# Reading an antibody interface on a Campylobacter ABM domain protein

The starting design was an antibody Fv modelled against an ABM domain-containing protein from Campylobacter, lying across the target's helices and a neighbouring strand.

Target: MVGFYVNVKLKAGCEAKFEEILKEIVPASRKDKGCISYECGVVAGTQREYCFMESWENLESQKEHMKSAHMVKNAAALEACKESQEVKIINFVSVKE

Starting design: VH: QVQLQESGPGLVKPSETLSLTCTVSGFSINSYALHWVRQAPGKGLEWLGVILGPVYIEYNTPFTSRLTISVDTSKNQFSLKLSSVTAADTAVYYCARGNYRYFDHWGQGTLVTVSS VL: EIVLTQSPDFQSVTPKEKVTITCRASQSVGTSLHWYQQKPDQSPKLLIKHASILQSGIPSRFSGSGSGTDFTLTINSLEAEDAATYYCQQGLYFPITFGQGTKLEIK

Folding the sequences together gives this model.
Amino acid sequence: MVGFYVNVKLKAGCEAKFEEILKEIVPASRKDKGCISYECGVVAGTQREYCFMESWENLESQKEHMKSAHMVKNAAALEACKESQEVKIINFVSVKE
Amino acid sequence: QVQLQESGPGLVKPSETLSLTCTVSGFSINSYALHWVRQAPGKGLEWLGVILGPVYIEYNTPFTSRLTISVDTSKNQFSLKLSSVTAADTAVYYCARGNYRYFDHWGQGTLVTVSS
Amino acid sequence: EIVLTQSPDFQSVTPKEKVTITCRASQSVGTSLHWYQQKPDQSPKLLIKHASILQSGIPSRFSGSGSGTDFTLTINSLEAEDAATYYCQQGLYFPITFGQGTKLEIK
Repeated sequence: MVGFYVNVKLKAGCEAKFEEILKEIVPASRKDKGCISYECGVVAGTQREYCFMESWENLESQKEHMKSAHMVKNAAALEACKESQEVKIINFVSVKE
Repeated sequence: QVQLQESGPGLVKPSETLSLTCTVSGFSINSYALHWVRQAPGKGLEWLGVILGPVYIEYNTPFTSRLTISVDTSKNQFSLKLSSVTAADTAVYYCARGNYRYFDHWGQGTLVTVSS
Repeated sequence: EIVLTQSPDFQSVTPKEKVTITCRASQSVGTSLHWYQQKPDQSPKLLIKHASILQSGIPSRFSGSGSGTDFTLTINSLEAEDAATYYCQQGLYFPITFGQGTKLEIK
């Protein structure tokens, strides 16, 4: 299991457009093969910082997700909203109850 | 300020390993896609491979058996090793930063000549 | 592998004229088509990302259009400093590939 945590800073005024794109890509990405979870939200205390919080069965599943129709279709519109982004790839700690 | 700088030997003998290092500054090295691109004299650009978060790796198909890209986070460096070189590997080698789709910052390039 | 074919290979142009460079992909790359400028003895510089998005710091005389297989880079009023080689690049599929380049010279 691998996580992708993507911090995105938006250009001013892009919040509504960005969230409209999320309405398509978040539900579609949850259906991608090997997707365990897929969420995006605004970072508390900010107006234009968002975080994608993704977990995948393996790295190969996430690689295929980036080639999906919903990601390819929306790539230009997402890029137009972004001032910057940073990625953290997460190897989850195994925790027992 | 984002900066990338290639370094390494300018001359490599045939059949040996070409080894280059890119030193970066102004960004977190593991948070961006890091690429190697080359350009043979008088020719176009050829993408070699990418590394992201030192575990996400893709190589161009002709190079999968000869190419290794790696990151040394403590030195703010990522490296290229290309084994079994021939004269066809003579080129200017660029390191670049971006996402895994395009490149927003480039190093100045370093010429590597493969000659006996 | 996606082959990108640029046209023309070379063009000699007069300042202040409009210049159009095309890039054709061997199969659809959506909007994942990017343009670079490379001046002699310099590294490439990103001009246009995702077919039509102007990179920060690039003059507004540069523009891009297209989707799928057919893409265009336009320079609306050529300046002397625009003499360079221009490359298109697709980023949808690995391996990442570039067009063969278009060299512009000033008359």

The prefixes H: and L: mark the antibody's heavy and light chains, each numbered sequentially, and unprefixed residues belong to the target. CDR-H1 and CDR-H2 lay along the strand from Gln85 to Ile89, with CDR-H2 also reaching the helical Leu59 and Lys63. CDR-H3 met Met66 and Glu79, while the light chain covered the helical stretch from Val72 to Ala80.

Every structure and change in binding here was computed, not measured. Each mutant was built on the best design so far and compared with it.

## 1. H:S31N

In the predicted ranking, H:S31N fell far below the starting design. In CDR-H1, H:Ser31 had rested against Glu86 and hydrogen-bonded to the backbone of Val87. The larger asparagine may not fit so near the strand, but the mutant could not be placed reliably, so that remains a guess.

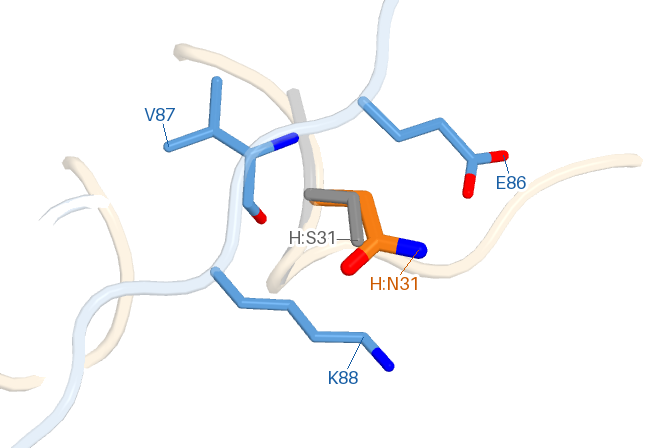
H:S31N laid onto the earlier pose near Glu86, Val87 and Lys88, with the old side chain gray, the new one orange and target residues blue. Here and below, any dashes link polar atoms that lie close in one sampled model; the discussion ignores those that don't recur across predictions.

## 2. H:Y32T

I'd call H:Y32T a loss for predicted binding. H:Tyr32 had leaned on Glu86 and hydrogen-bonded to the Gln85 backbone. Threonine kept no consistent contact, and neighbouring H:Ser31 lost a hydrogen bond to Val87. The shorter side chain probably could not reach the strand.

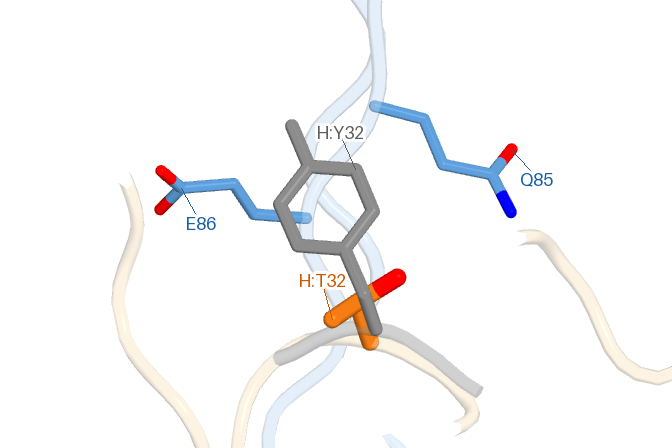
H:Y32T beside the target's Gln85 and Glu86.

## 3. L:I53T

Incorporating L:I53T was predicted to reduce affinity sharply. In CDR-L2, L:Ile53 had covered Ala76, Glu79 and Ala80. Threonine is also branched, but smaller and more polar, and likely a poorer match for alanine methyl groups. No dependable pose emerged to check this against.

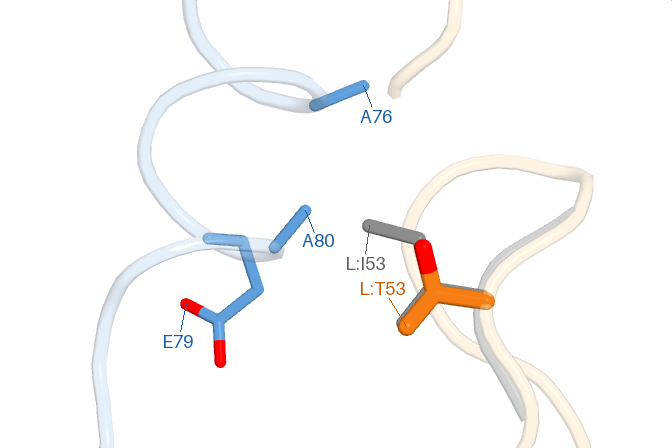
L:I53T laid onto the earlier pose near Ala76, Glu79 and Ala80.

## 4. L:Y93E

The L:Y93E mutant's modelled engagement with the target intensified greatly. In CDR-L3, L:Tyr93 had made no stable contact, whereas glutamate just grazed Lys67. Opposite charges attract even at a distance, which may have helped, though so light a touch hardly explains the size of the gain. H:Tyr32 lost its hydrogen bond to Gln85 along the way. The mutation was carried forward.

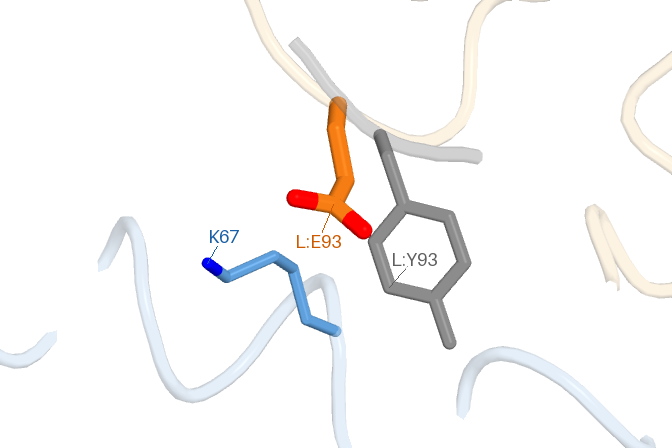
L:Y93E with the target's Lys67.

## 5. H:Y32N

With H:Y32N built in, the antibody was expected to be a looser partner. Asparagine gave up the tyrosine's packing against Glu86 and only brushed Gln85. Since the hydrogen bond to Gln85 was already gone, this suggested that the ring's surface was what mattered.

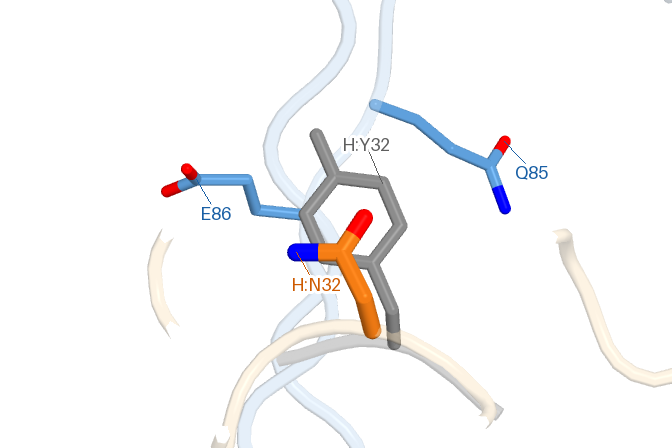
H:Y32N next to the target's Gln85 and Glu86.

## 6. L:I53N

The computed interface after L:I53N was plausibly far less stable. Asparagine formed a hydrogen bond to the Ala76 backbone, but the packing across Ala76, Glu79 and Ala80 disappeared. A polar group must shed water to make such a bond, and it apparently could not replace the nonpolar cover.

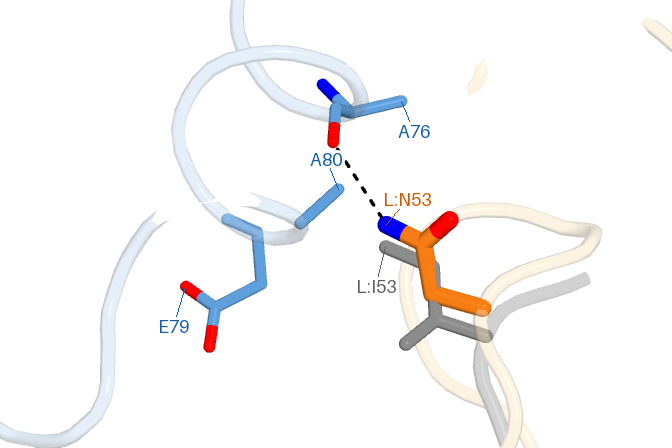
L:I53N facing the target's Ala76, Glu79 and Ala80.

## 7. H:Y100M

In predicted binding, H:Y100M outperformed the best design so far. In CDR-H3, H:Tyr100 had pressed against Met66, while the slimmer, more flexible methionine found no lasting partner on the target. The contacts did not explain the improvement. The mutation was kept alongside L:Y93E.

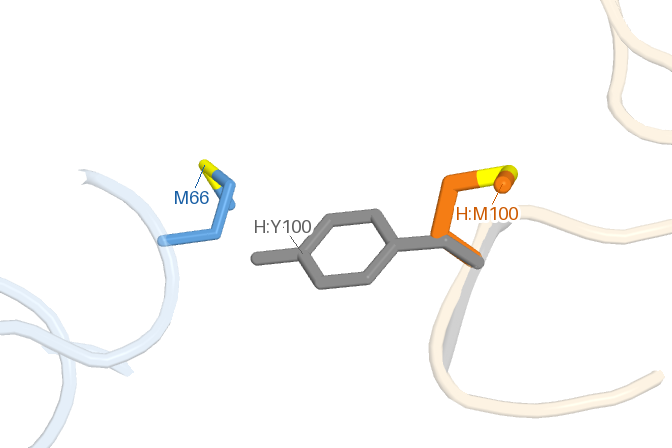
H:Y100M near the target's Met66.

## 8. H:Y102H

I'd call H:Y102H about neutral for predicted binding. H:Tyr102, also in CDR-H3, had both packed against Glu79 and hydrogen-bonded to it, whereas histidine scarcely reached it. Those contacts may have contributed less than their appearance suggested. Tyrosine stayed.

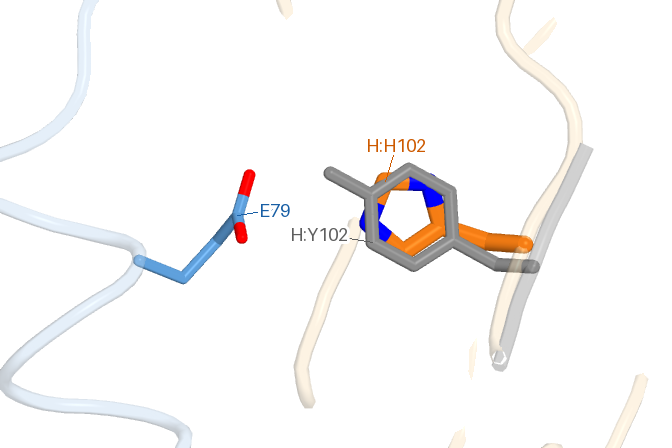
H:Y102H beside the target's Glu79.

## 9. H:Y32H

Incorporating H:Y32H left computed affinity about the same. Histidine preserved the packing against Glu86 and restored a hydrogen bond to the Gln85 backbone. Set beside threonine and asparagine, it suggested that this position needs a flat aromatic ring, with the hydrogen bond adding little. The mutation was not adopted.

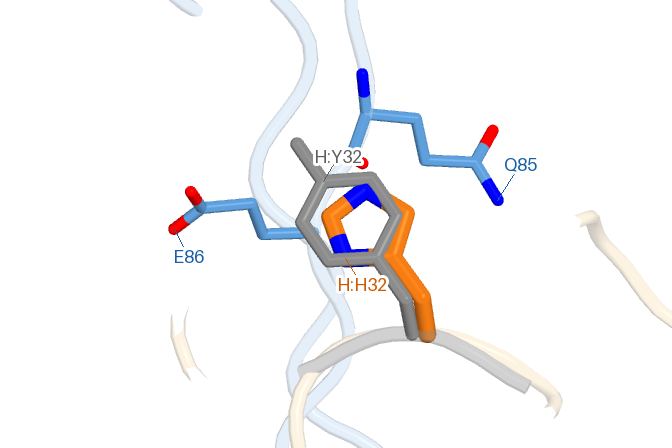
H:Y32H with the target's Gln85 and Glu86.

## 10. L:T31P

The L:T31P mutant's engagement with the target faded in the prediction. At this CDR-L1 position, threonine and proline both only skimmed Val72 and Ala76, so the contacts offered no explanation. Proline restricts the backbone and lacks an amide hydrogen, either of which might have disturbed the loop.

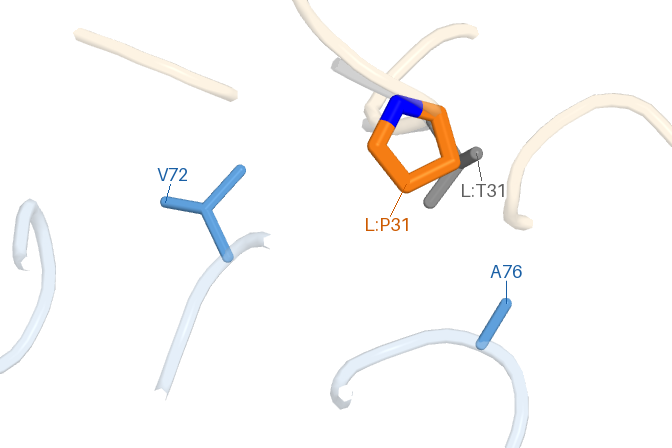
L:T31P near the target's Val72 and Ala76.

## 11. L:F94P

With L:F94P built in, the antibody was expected to be a tighter partner. Neither phenylalanine nor proline held a contact with the target, but the adjacent L:Glu93 gained a salt bridge to Lys67. Here proline's stiffness may have shaped CDR-L3 so that the glutamate pointed at the lysine. This mutant became the best design so far.

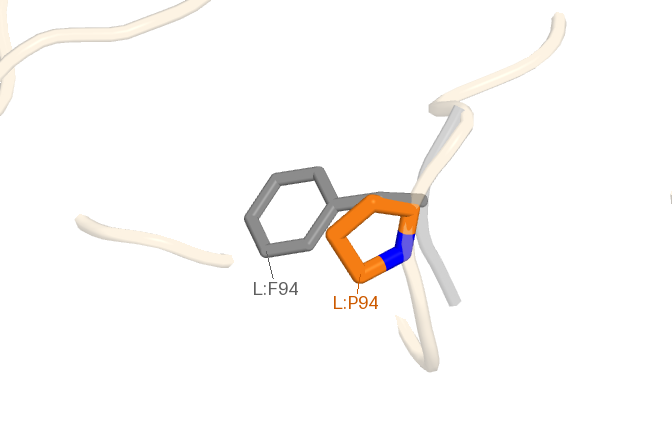
L:F94P, with no target residue close enough to be drawn.

## 12. L:K49I

The modelled interface after L:K49I was plausibly less stable. The framework residue L:Lys49 had lain against Glu79 and formed a salt bridge with it. Isoleucine kept the packing without the charge, and L:Leu92 picked up contact with Val72. The missing salt bridge was therefore the likeliest cause.

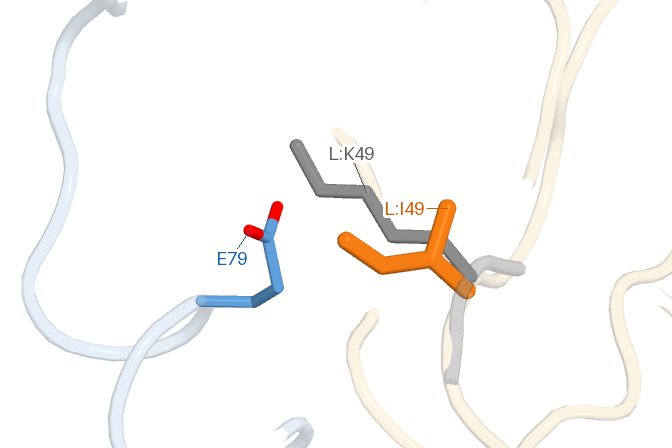
L:K49I next to the target's Glu79.

## 13. L:I53T

Tried on the updated design, L:I53T underperformed by a wide margin in predicted binding. Threonine lost the isoleucine's hold on the helix and only grazed Ala76. CDR-H3 gained contacts, H:Asn99 with Glu79 and H:Arg101 with Met66 and Val72. Along the strand, however, H:Ser31 lost its backbone pairing with Val87, H:Tyr32 left Glu86 and H:Leu52 left Val87. L:Ile53 may thus help to seat the whole antibody.

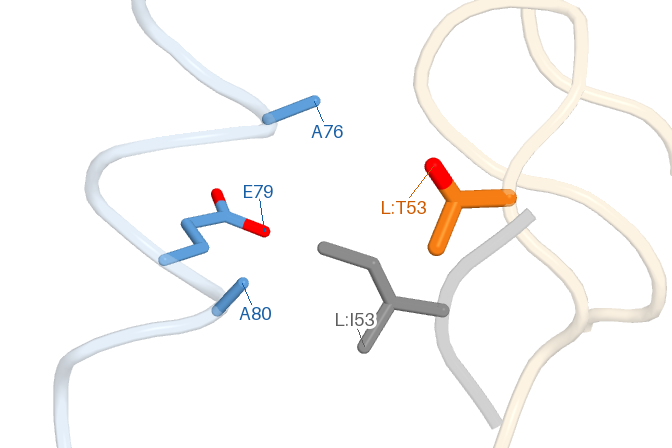
L:I53T with the target's Ala76, Glu79 and Ala80.

## 14. L:K49Y

I'd call L:K49Y a setback for predicted binding. Tyrosine made only glancing contact with Lys11 and Glu79, and the salt bridge vanished. Packing also lapsed between H:Leu52 and Val87, H:Tyr102 and Glu79, and L:Glu93 and Lys67. Both uncharged replacements had now fared worse, pointing to a need for positive charge here.

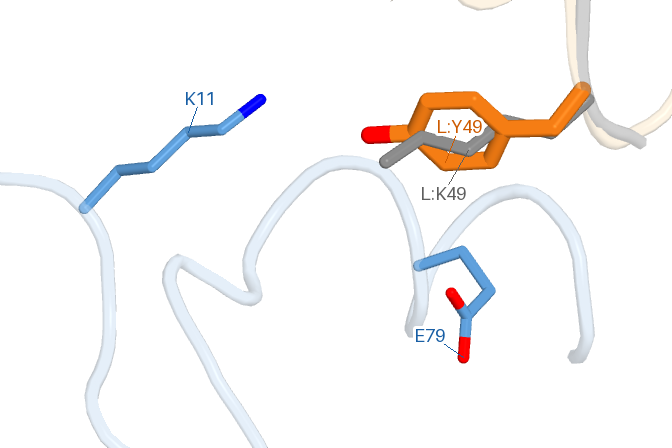
L:K49Y near the target's Lys11 and Glu79.

## 15. L:S32L

Incorporating L:S32L was predicted to boost affinity. In CDR-L1, L:Ser32 had made no regular contact, but leucine reached Val72, a natural nonpolar partner. Elsewhere, H:Arg101 settled against Met66, L:Leu92 met Lys67 and L:His50 hydrogen-bonded to Glu79, while H:Leu52 lost touch with Val87. A closer fit over the helices probably outweighed that loss. The mutation was carried forward.

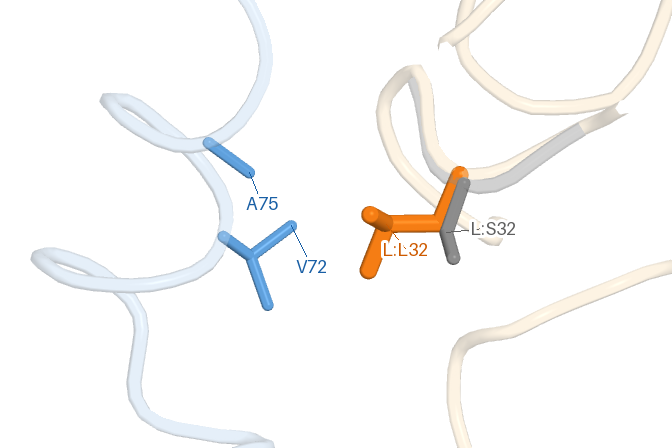
L:S32L facing the target's Val72 and Ala75.

## 16. H:S31G

The H:S31G mutant's modelled engagement remained roughly steady. Glycine gave up the packing against Glu86 and the side-chain hydrogen bond to Val87, but retained the backbone-to-backbone bond. Given the asparagine result, small size and backbone pairing seemed more important than the hydroxyl. Serine stayed.

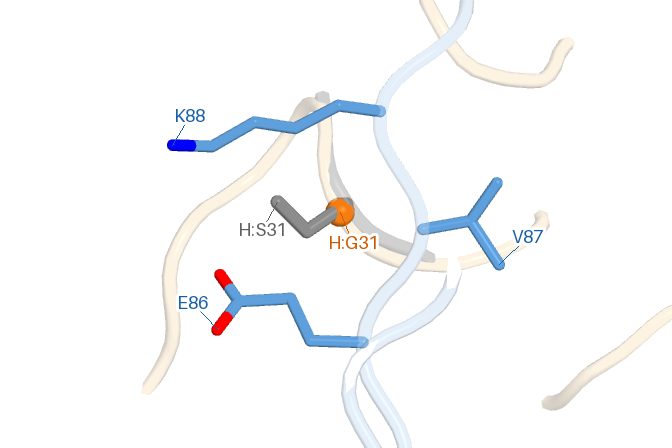
H:S31G beside the target's Glu86, Val87 and Lys88.

## 17. L:L92I

With L:L92I built in, the antibody was expected to bind about as tightly as before. In CDR-L3, leucine had rested on Lys67, whereas its isomer lay against Val72. H:Leu52 regained Val87, the H:Ile57 backbone hydrogen-bonded to Lys63 and L:Leu32 reached Ala75, but L:Glu93 lost its salt bridge. These changes may have cancelled out, and leucine was retained.

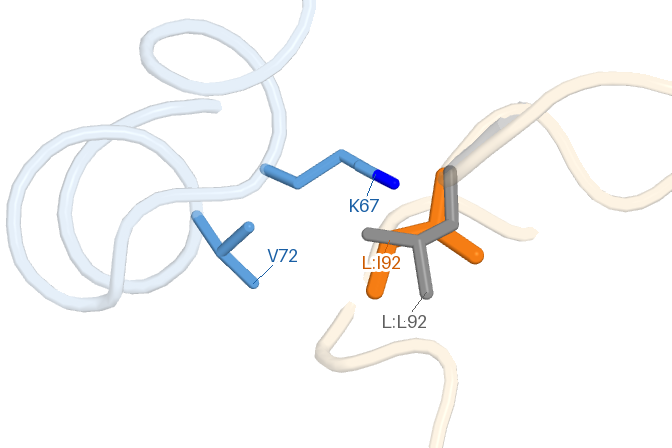
L:L92I with the target's Lys67 and Val72.

## The final design

The best design overall was mutant 15, carrying H:Y100M, L:S32L, L:Y93E and L:F94P. Its predicted binding ranked far above that of the start, and its interface was modelled with confidence.

Final design: VH: QVQLQESGPGLVKPSETLSLTCTVSGFSINSYALHWVRQAPGKGLEWLGVILGPVYIEYNTPFTSRLTISVDTSKNQFSLKLSSVTAADTAVYYCARGNMRYFDHWGQGTLVTVSS VL: EIVLTQSPDFQSVTPKEKVTITCRASQSVGTLLHWYQQKPDQSPKLLIKHASILQSGIPSRFSGSGSGTDFTLTINSLEAEDAATYYCQQGLEPPITFGQGTKLEIK

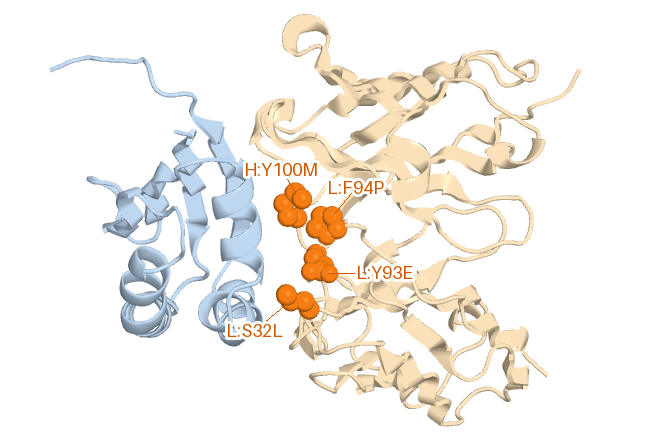
The whole final complex, with the target pale blue, the antibody pale orange and side chains that differ from the start as orange spheres.

## What this target wants from a binder

On the helices, the predictions favored nonpolar cover flanked by complementary charges. L:Ile53 covered Ala76 and Ala80, and L:Leu32 covered Val72. Positive L:Lys49 paired with Glu79, and negative L:Glu93 with Lys67, possibly helped by L:Pro94. Methionine was preferred to tyrosine at H:100 for reasons the contacts did not reveal.

Along the strand, they favored a small residue at H:31 whose backbone could pair with Val87, and an aromatic ring at H:32 against Glu86. The final interface also included nonpolar CDR-H2 contacts with Ile89, H:Glu58 paired with Lys63, H:Arg101 on Met66 and L:His50 on the helix around Ala76, though none of these positions was mutated.

The predictions argued most strongly against polar residues at L:53 and asparagine at H:31. They also disfavored short polar side chains at H:32, removing the charge at L:49 and placing proline at L:31.